User: The target is a DUF2325 domain-containing protein from Desulfurella.

Target sequence: MCVLVVGGMDRLEDDYIKVANKMGIKLKVFTKRVTDFSSKIGEVDALIVFTNKVSHPAKNQVAKFSKKTNKPVFLCHSCGICSLKNALKELKDSIEPKR

Starting nanobody, numbered sequentially rather than by an antibody scheme: QVQLVESGGGSVQAGGSLRLSCVASGDISRIYVVGWFRQAPGKEREGVAALLTRSGKTYYADSVKGRFTVSLDNAKNTVYLQMNSLKPEDTALYYCAARGFILDYDKLNPDYDYWGQGTQVTVSA

The predicted pose of the binder on its target:
């Protein structure tokens, strides 16, 4: 499963990716403004948006992209490592088929 | 487009049971969460139960825990709400709802993408 993270803390990017890898999730992280959003996310299964640390334009673009591509967006209002781990668990429960 | 059609409502004495059904049709492959909501006269719509369609994980309002069970039959594209030990305060119009786009932790928030027309449940003392 490949997940795109929009927002969050730049200094935690490597830690976000490490936590996701331990869960078998390939993570792409955009902690800064993303202006070329659609060209970079065509291959992901889902998105996570850290709503407490994201620009309003980026949040709106993610919602529009989700509807056009049938890719779900999980909204998370806290951007720490534990918050990401919990968001990834909820996202897997929501979108992954049972084995 | 997704369409949701509820059935199974009716009148029952307190302590009785009912099972509601919600049949989903249309573009249902992208539905990730199905929920049951209810609205009593003069009150706001409230979340009752929800189910994640892929994992089967369930969520319940505190007021119905242990009494209500949500389940899914993928072969029939039907979600059920088994309501046991019914009380007069369970009297409401019950709605089936579904999410396919925006997800979050609060499965019982009524911000859902698709809604059924509702089925009436009346519980007499």
């Amino acid at each position: 499963m490949c997940v795109l993270v929009v927002g969050g803390m730049d200094r935690l990017e490597d830690d976000y990716i490490k936590v996701a890898n331990k869960m078998g999730i390939k993570l792409k992280v955009f902690t800064k403004r993303v202006t070329d959003f659609s060209s970079k996310i065509g291959e992901v299964d889902a998105l996570i948006v850290f709503t407490n640390k994201v620009s309003h334009p980026a949040k709106n673009q993610v919602a529009k992209f989700s509807k056009k591509t049938n890719k779900p967006v999980f909204l998370c209002h806290s951007c720490g490592i534990c918050s990401l781990k919990n968001a990834l668990k909820e996202l897997k429960d929501s979108i992954e088929p049972k084995r | 487009q997704v369409q949701l059609v509820e059935s199974g409502g009716g009148s029952v004495q307190a302590g009785g049971s009912l099972r509601l059904s919600c049949v989903a049709s249309g573009d249902i492959s992208r539905i990730y969460v199905v929920g049951w909501f209810r609205q009593a006269p003069g009150k706001e719509r409230e979340g009752v139960a929800a189910l994640l369609t892929r994992s089967g994980k369930t969520y319940y309002a505190d007021s119905v825990k242990g009494r209500f069970t949500v389940s899914l039959d993928n072969a029939k594209n039907t979600v059920y709400l088994q309501m046991n030990s019914l009380k007069p305060e369970d009297t409401a119009l019950y709605y089936c709802a579904a999410r396919g786009f925006i997800l979050d932790y609060d499965k019982l928030n009524p911000d859902y993408d698709y809604w059924g027309q509702g089925t009436q449940v009346t519980v007499s003392a």

Model: Every structure and binding outcome discussed here is a computational prediction, not a measurement.

User: In the binder's CDR2, Arg54 rests against the target's Ser94 and Ile95. Is changing arginine 54 to isoleucine harmful or helpful to the complex?

Model: Harmful, by prediction, so the starting design remains the parent, the design each change builds on. The candidate has no reliable docked position, so its contacts are unknown. A short, branched side chain may fit here less well than flexible arginine.

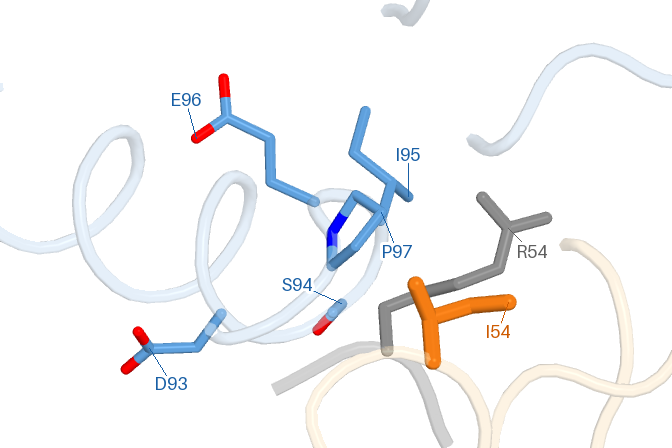
Arginine 54 to isoleucine, with the old side chain in gray, the new one in orange and target residues Asp93 to Pro97 in blue. Each close-up shows one of several predicted models, with close polar atoms joined by dashes; the discussion ignores those that don't recur across predictions.

User: In CDR3, Phe101 makes a backbone hydrogen bond with the target's Val73. Does phenylalanine 101 to glutamate raise, lower or preserve binding?

Model: It lowers predicted binding. No dependable complex emerges, but charge may be unwelcome where the two backbones meet.

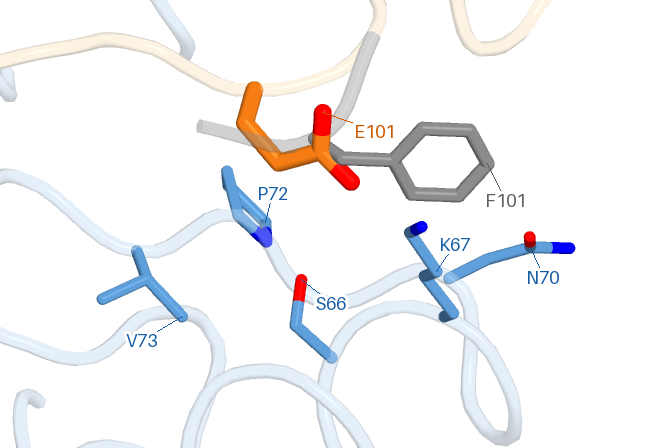
Phenylalanine 101 to glutamate, overlaid on the parent's pose near target Ser66, Asn70 and Val73.

User: Leu103 in CDR3 touches the target's Pro72 and Phe74 and pairs its backbone with Val73 and Leu75. Should leucine 103 to methionine be avoided?

Model: Yes, predicted binding drops. The binder's placement becomes uncertain. Since methionine is also nonpolar, leucine's branched shape may matter.

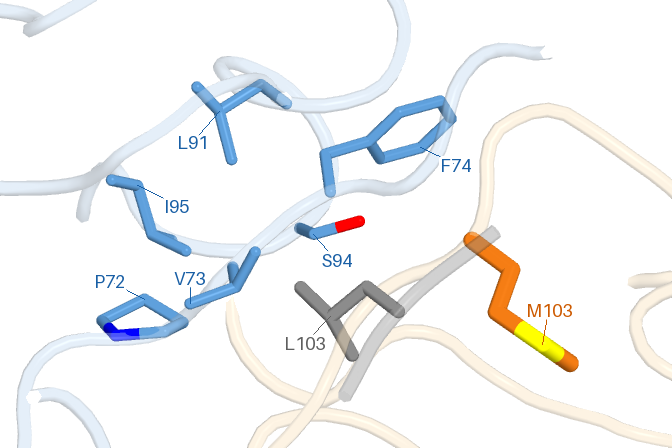
Leucine 103 to methionine, overlaid on the parent's pose near target Pro72, Phe74 and Leu91.

User: Tyr32 in CDR1 lies against the target's Pro72 and Ile95. Might tyrosine 32 to asparagine be expected to weaken binding?

Model: Yes, poorer binding is expected. The new contacts cannot be read reliably, though asparagine is probably too small and polar to cover these nonpolar residues.

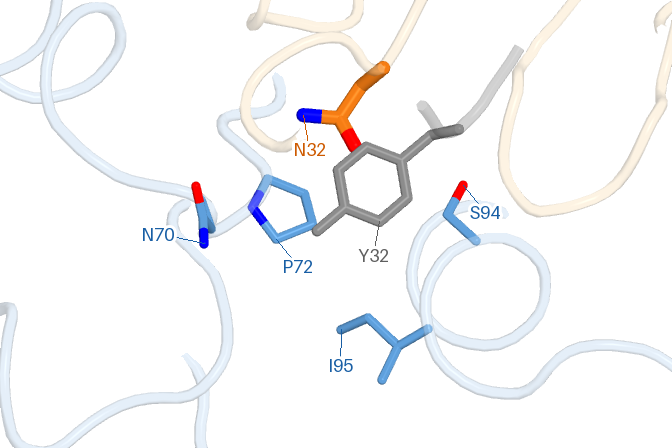
Tyrosine 32 to asparagine, beside target Pro72 and Ile95.

User: Tyr59 in CDR2 hydrogen-bonds to the target's Glu90. Does tyrosine 59 to methionine harm or help the complex?

Model: Neither; it is predicted to be roughly neutral, and the parent stays. Methionine makes no consistent contact with the target, suggesting that the hydrogen bond contributes little.

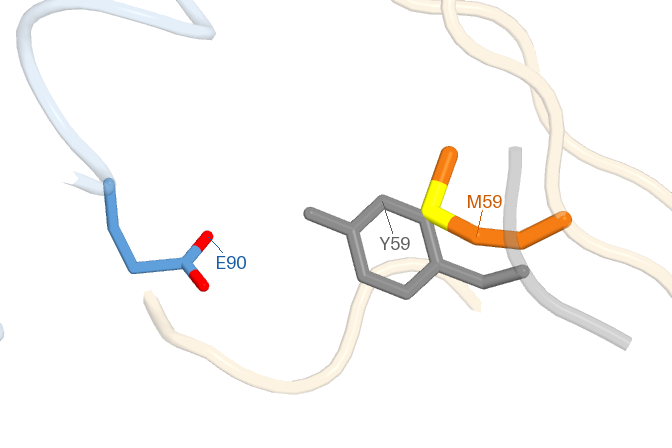
Tyrosine 59 to methionine, beside target Glu90.

User: Ser55 in CDR2 sits against the target's Asp93 and hydrogen-bonds to its backbone. Does serine 55 to asparagine raise, lower or preserve binding?

Model: It lowers computed binding. The candidate finds no convincing position on the target. Asparagine can also donate a hydrogen bond, but may be too long for this spot.

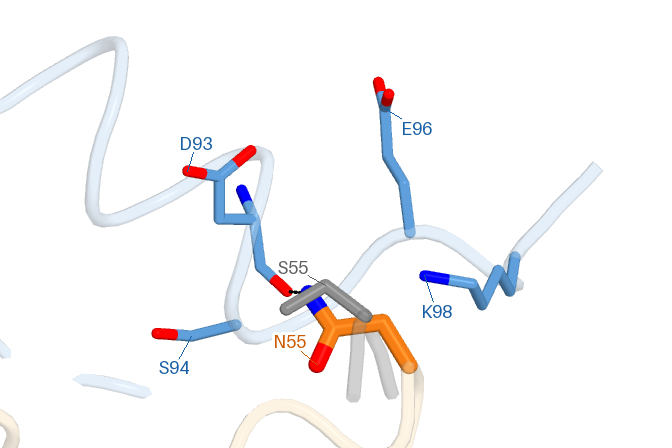
Serine 55 to asparagine, near target Asp93 and Ser94.

User: Lys57 in CDR2 forms a salt bridge with the target's Asp93. Should lysine 57 to leucine be avoided?

Model: Not necessarily; it is neutral in the prediction, though not carried forward. Leucine leans on Asp93 instead of pairing charges with it. That contact may compensate, or the salt bridge may be worth little.

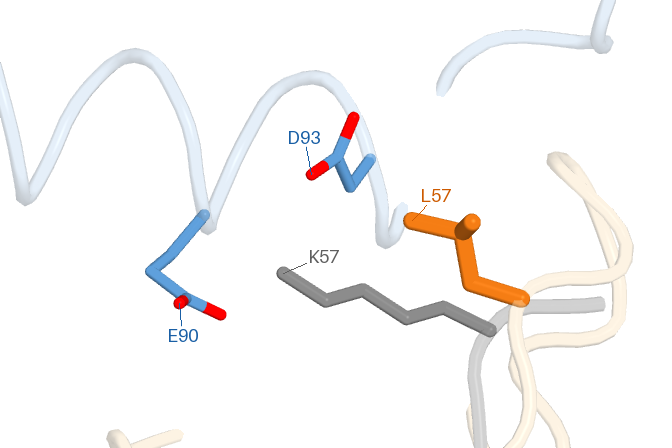
Lysine 57 to leucine, with target Glu90 and Asp93.

User: Back to the binder's Tyr32, which covers the target's Pro72 and Ile95. Might tyrosine 32 to aspartate give a poorer binder?

Model: Yes, weaker binding is expected. The docking is unresolved, but aspartate and asparagine both faring worse suggests that this patch needs the ring's broad surface.

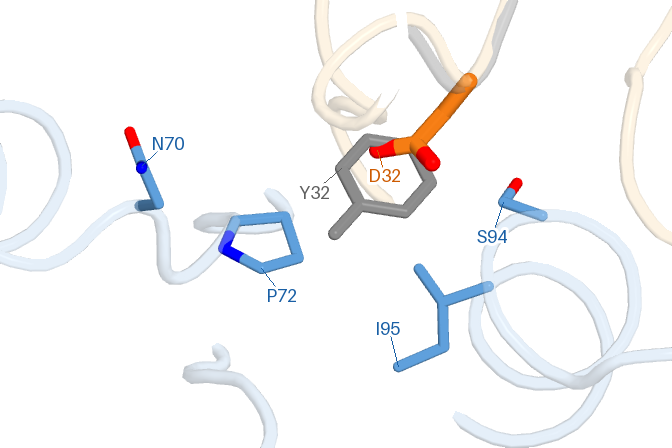
Tyrosine 32 to aspartate, overlaid on the parent's pose near target Pro72 and Ile95.

User: Is serine 55 to proline, at the binder's hydrogen bond to the backbone of target Asp93, harmful or helpful?

Model: Harmful, as modelled. There is no trustworthy bound arrangement to inspect. Proline cannot donate that bond and may also distort the loop.

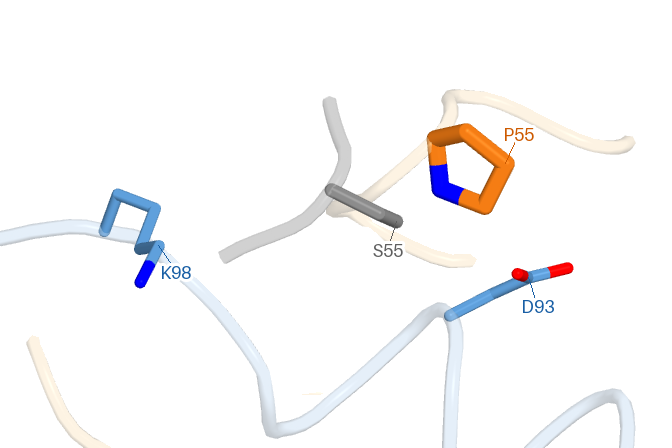
Serine 55 to proline, near target Asp93 and Lys98.

User: The binder's Phe101 pairs backbones with the target's Val73. Does phenylalanine 101 to tryptophan raise, lower or preserve binding?

Model: It is predicted to lower it. The binder's position is left in doubt; perhaps the larger ring is hard to accommodate while the backbones stay paired.

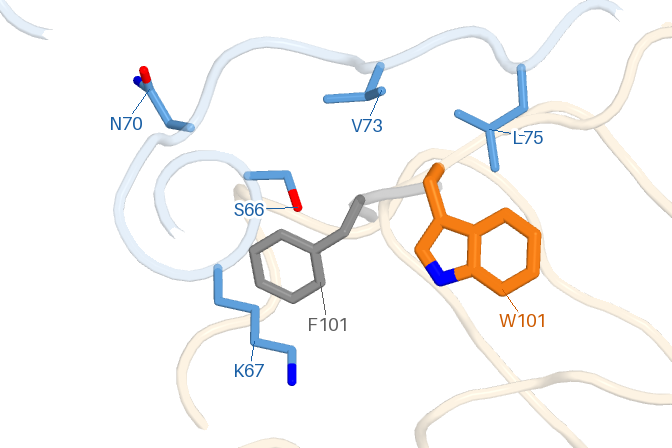
Phenylalanine 101 to tryptophan, near target Ser66, Asn70 and Val73.

User: Should arginine 54 to tyrosine be avoided, where the binder meets the target's Ser94 and Ile95?

Model: Yes, predicted binding drops sharply. No reliable contacts can be assigned. Like isoleucine, tyrosine gives up flexibility and positive charge, which may matter near the target's acidic Asp93 and Glu96.

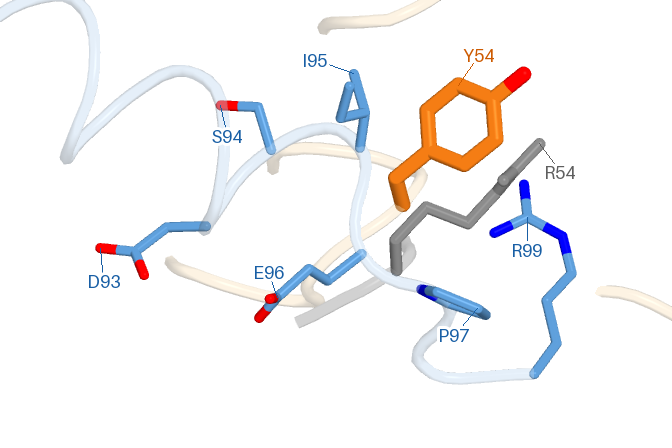
Arginine 54 to tyrosine, with target Asp93, Ser94, Ile95 and Glu96.

User: Might serine 55 to phenylalanine, again where the binder touches and hydrogen-bonds to target Asp93, be expected to bind more poorly?

Model: Yes, much poorer binding is expected. The complex is again poorly defined. Taken with asparagine and proline, this suggests a close fit that suits serine's small size and hydroxyl.

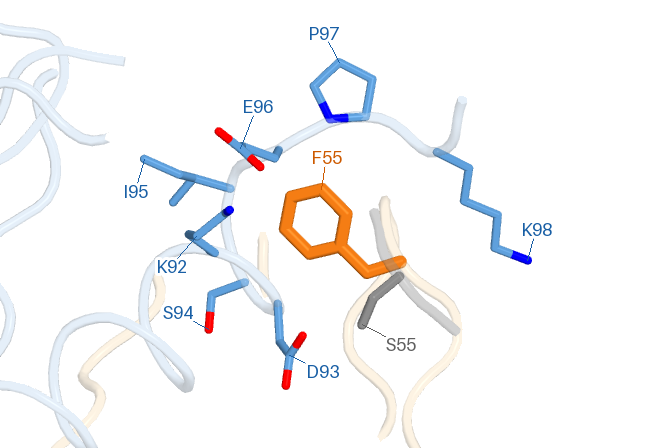
Serine 55 to phenylalanine, overlaid on the parent's pose beside target Lys92 to Lys98.

User: Asp104 in CDR3 only grazes the target's Phe74 and Leu75. Is aspartate 104 to threonine harmful or helpful?

Model: Very helpful, by prediction, and this candidate becomes the parent. Threonine touches those residues just as lightly, but new packing appears elsewhere: binder Lys57 against target Asp93, binder Phe101 against target Ser66, and binder Ile102 against target Val73. Threonine favors an extended backbone and may steady CDR3 along the target's strand. Removing a charge beside nonpolar residues could also help.

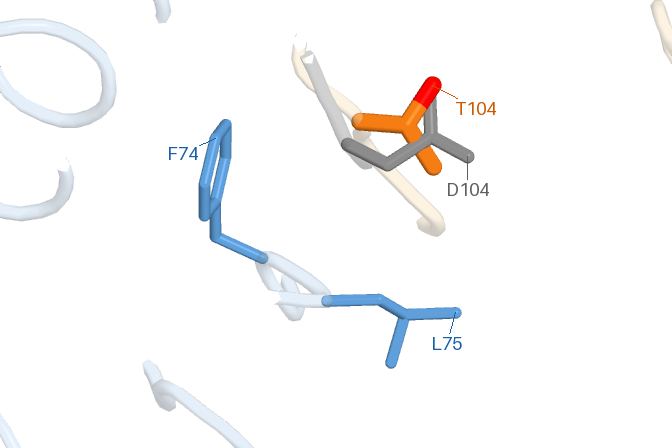
Aspartate 104 to threonine, beside target Phe74 and Leu75.

User: In this parent, Tyr105 of CDR3 contacts the target's Phe74, Asn86 and Glu90 and hydrogen-bonds to the backbone of Ala87. Does tyrosine 105 to phenylalanine raise, lower or preserve binding?

Model: It raises predicted binding and joins Thr104 in the parent. The hydrogen bond goes, but the ring keeps its neighbors and also presses against the target's Cys76 and Ala87. The binder's Lys57 gains a salt bridge to target Glu90. This site between strand and helix seems to prefer a plain ring, possibly because burying a hydroxyl costs more than its bond repays.

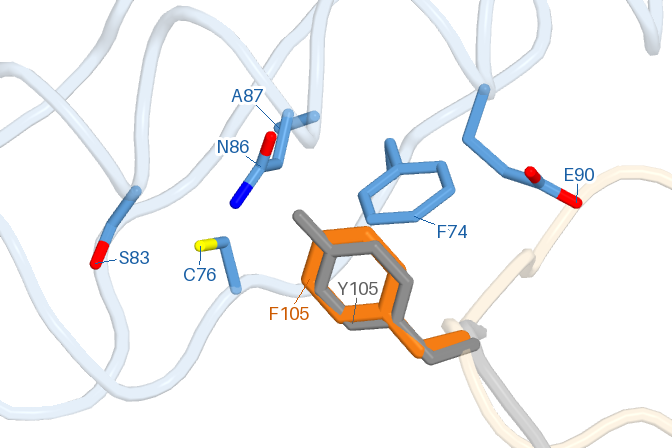
Tyrosine 105 to phenylalanine, among target Phe74, Cys76, Asn86, Ala87 and Glu90.

User: The binder's Leu103 now touches target Phe74 and pairs backbones with Val73 and Leu75. Should leucine 103 to glutamine be avoided?

Model: Yes, computed binding falls steeply. Glutamine keeps the same contacts, and the binder's Tyr32 even gains a hydrogen bond to the backbone of target Asn70, so the contacts do not explain the loss. Placing a polar amide against Phe74, away from water, may be the cost.

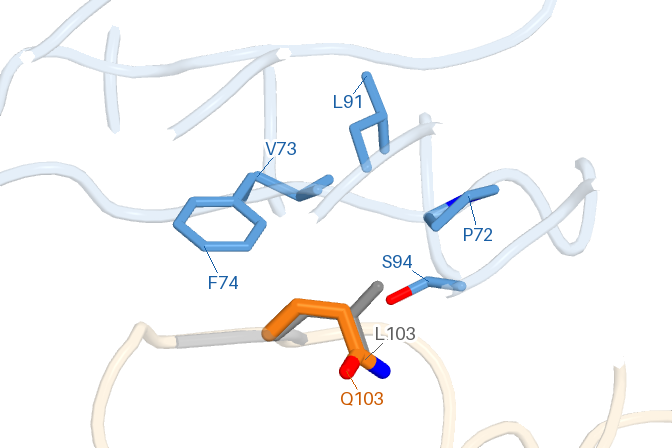
Leucine 103 to glutamine, near target Pro72, Val73 and Phe74.

User: At that same binder position against target Phe74, might leucine 103 to phenylalanine weaken binding?

Model: Yes, far poorer binding is expected. The backbone bonds persist, and the ring reaches the target's Pro72, Leu91 and Ser94 as well as Phe74, while the binder's Ile102 loses its packing against target Val73. The ring may crowd the site, so touching more residues need not mean fitting better.

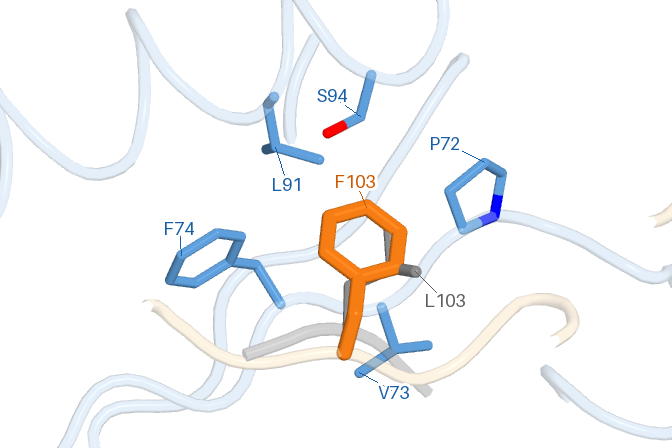
Leucine 103 to phenylalanine, among target Pro72, Phe74, Leu91 and Ser94.

User: The binder's Thr104 just brushes the target's Phe74 and Leu75. Is threonine 104 to methionine harmful or helpful?

Model: Harmful in the prediction, so threonine stays. Methionine makes the same marginal contact, and the binder's Lys57 no longer packs against target Asp93. Being uncharged is apparently not the whole story; threonine's branching next to the backbone may help shape the loop.

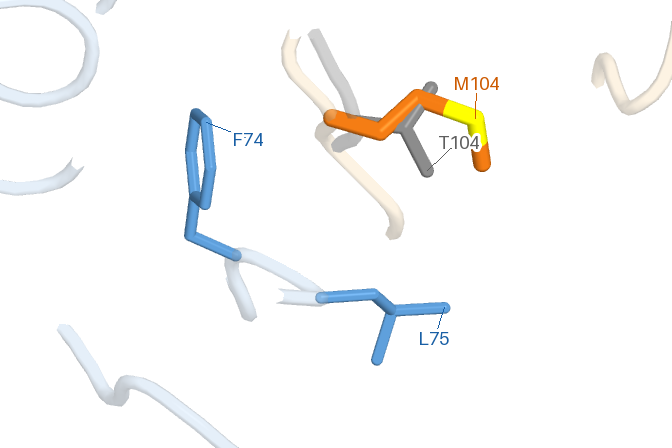
Threonine 104 to methionine, beside target Phe74 and Leu75.

User: The parent's Phe101 rests on the target's Asn70 and shares a backbone hydrogen bond with Val73. Does phenylalanine 101 to isoleucine raise, lower or preserve binding?

Model: It raises modelled binding, and the change is kept. Isoleucine retains the backbone bond and nestles among the target's Ser66, Asn70, Lys71 and Pro72. A compact, nonpolar residue that favors strands probably suits this corner, consistent with glutamate and tryptophan faring worse in the starting design.

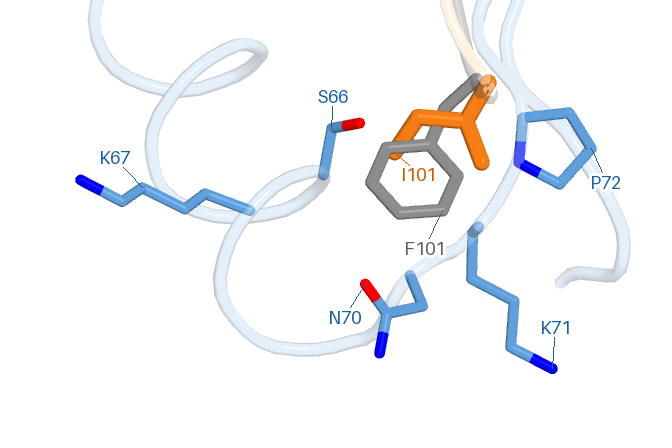
Phenylalanine 101 to isoleucine, among target Ser66, Asn70, Lys71 and Pro72.

User: Which design is best overall?

Model: The one combining aspartate 104 to threonine, tyrosine 105 to phenylalanine and phenylalanine 101 to isoleucine. It is predicted to bind far better than the start, with a confidently modelled interface.

Its sequence is: QVQLVESGGGSVQAGGSLRLSCVASGDISRIYVVGWFRQAPGKEREGVAALLTRSGKTYYADSVKGRFTVSLDNAKNTVYLQMNSLKPEDTALYYCAARGIILTFDKLNPDYDYWGQGTQVTVSA

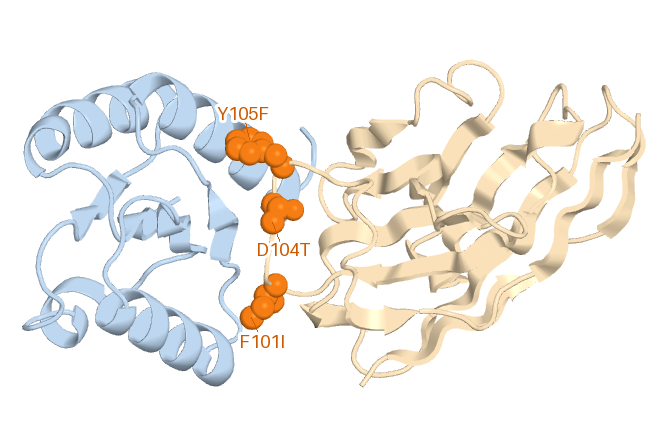
The whole final complex, with the target pale blue, the binder pale orange and the side chains that differ from the start as orange spheres.

User: What does this target want from a binder?

Model: The predictions favor a CDR3 that runs along the target's strand, with binder positions 101 and 103 supplying backbone hydrogen bonds to the stretch from Val73 to Leu75. They prefer compact, nonpolar isoleucine at 101, leucine at 103, threonine at 104 despite its scant contact, and a ring without a hydroxyl at 105.

Around the end of the target's helix, from Asp93 to Ile95, they favor keeping the binder's aromatic Tyr32, long, positive Arg54 and small Ser55. Binder positions 57 and 59 each tolerate the nonpolar replacement tried in the starting design. The binder's Arg30, Leu52, Ile102 and Lys107 also make contact, but their importance is untested.

The predictions argue against small polar residues at 32, isoleucine or tyrosine at 54, and added bulk or proline at 55. In CDR3 they disfavor glutamate or tryptophan at 101, aspartate or methionine at 104, and every replacement tried for Leu103, even one as similar as methionine.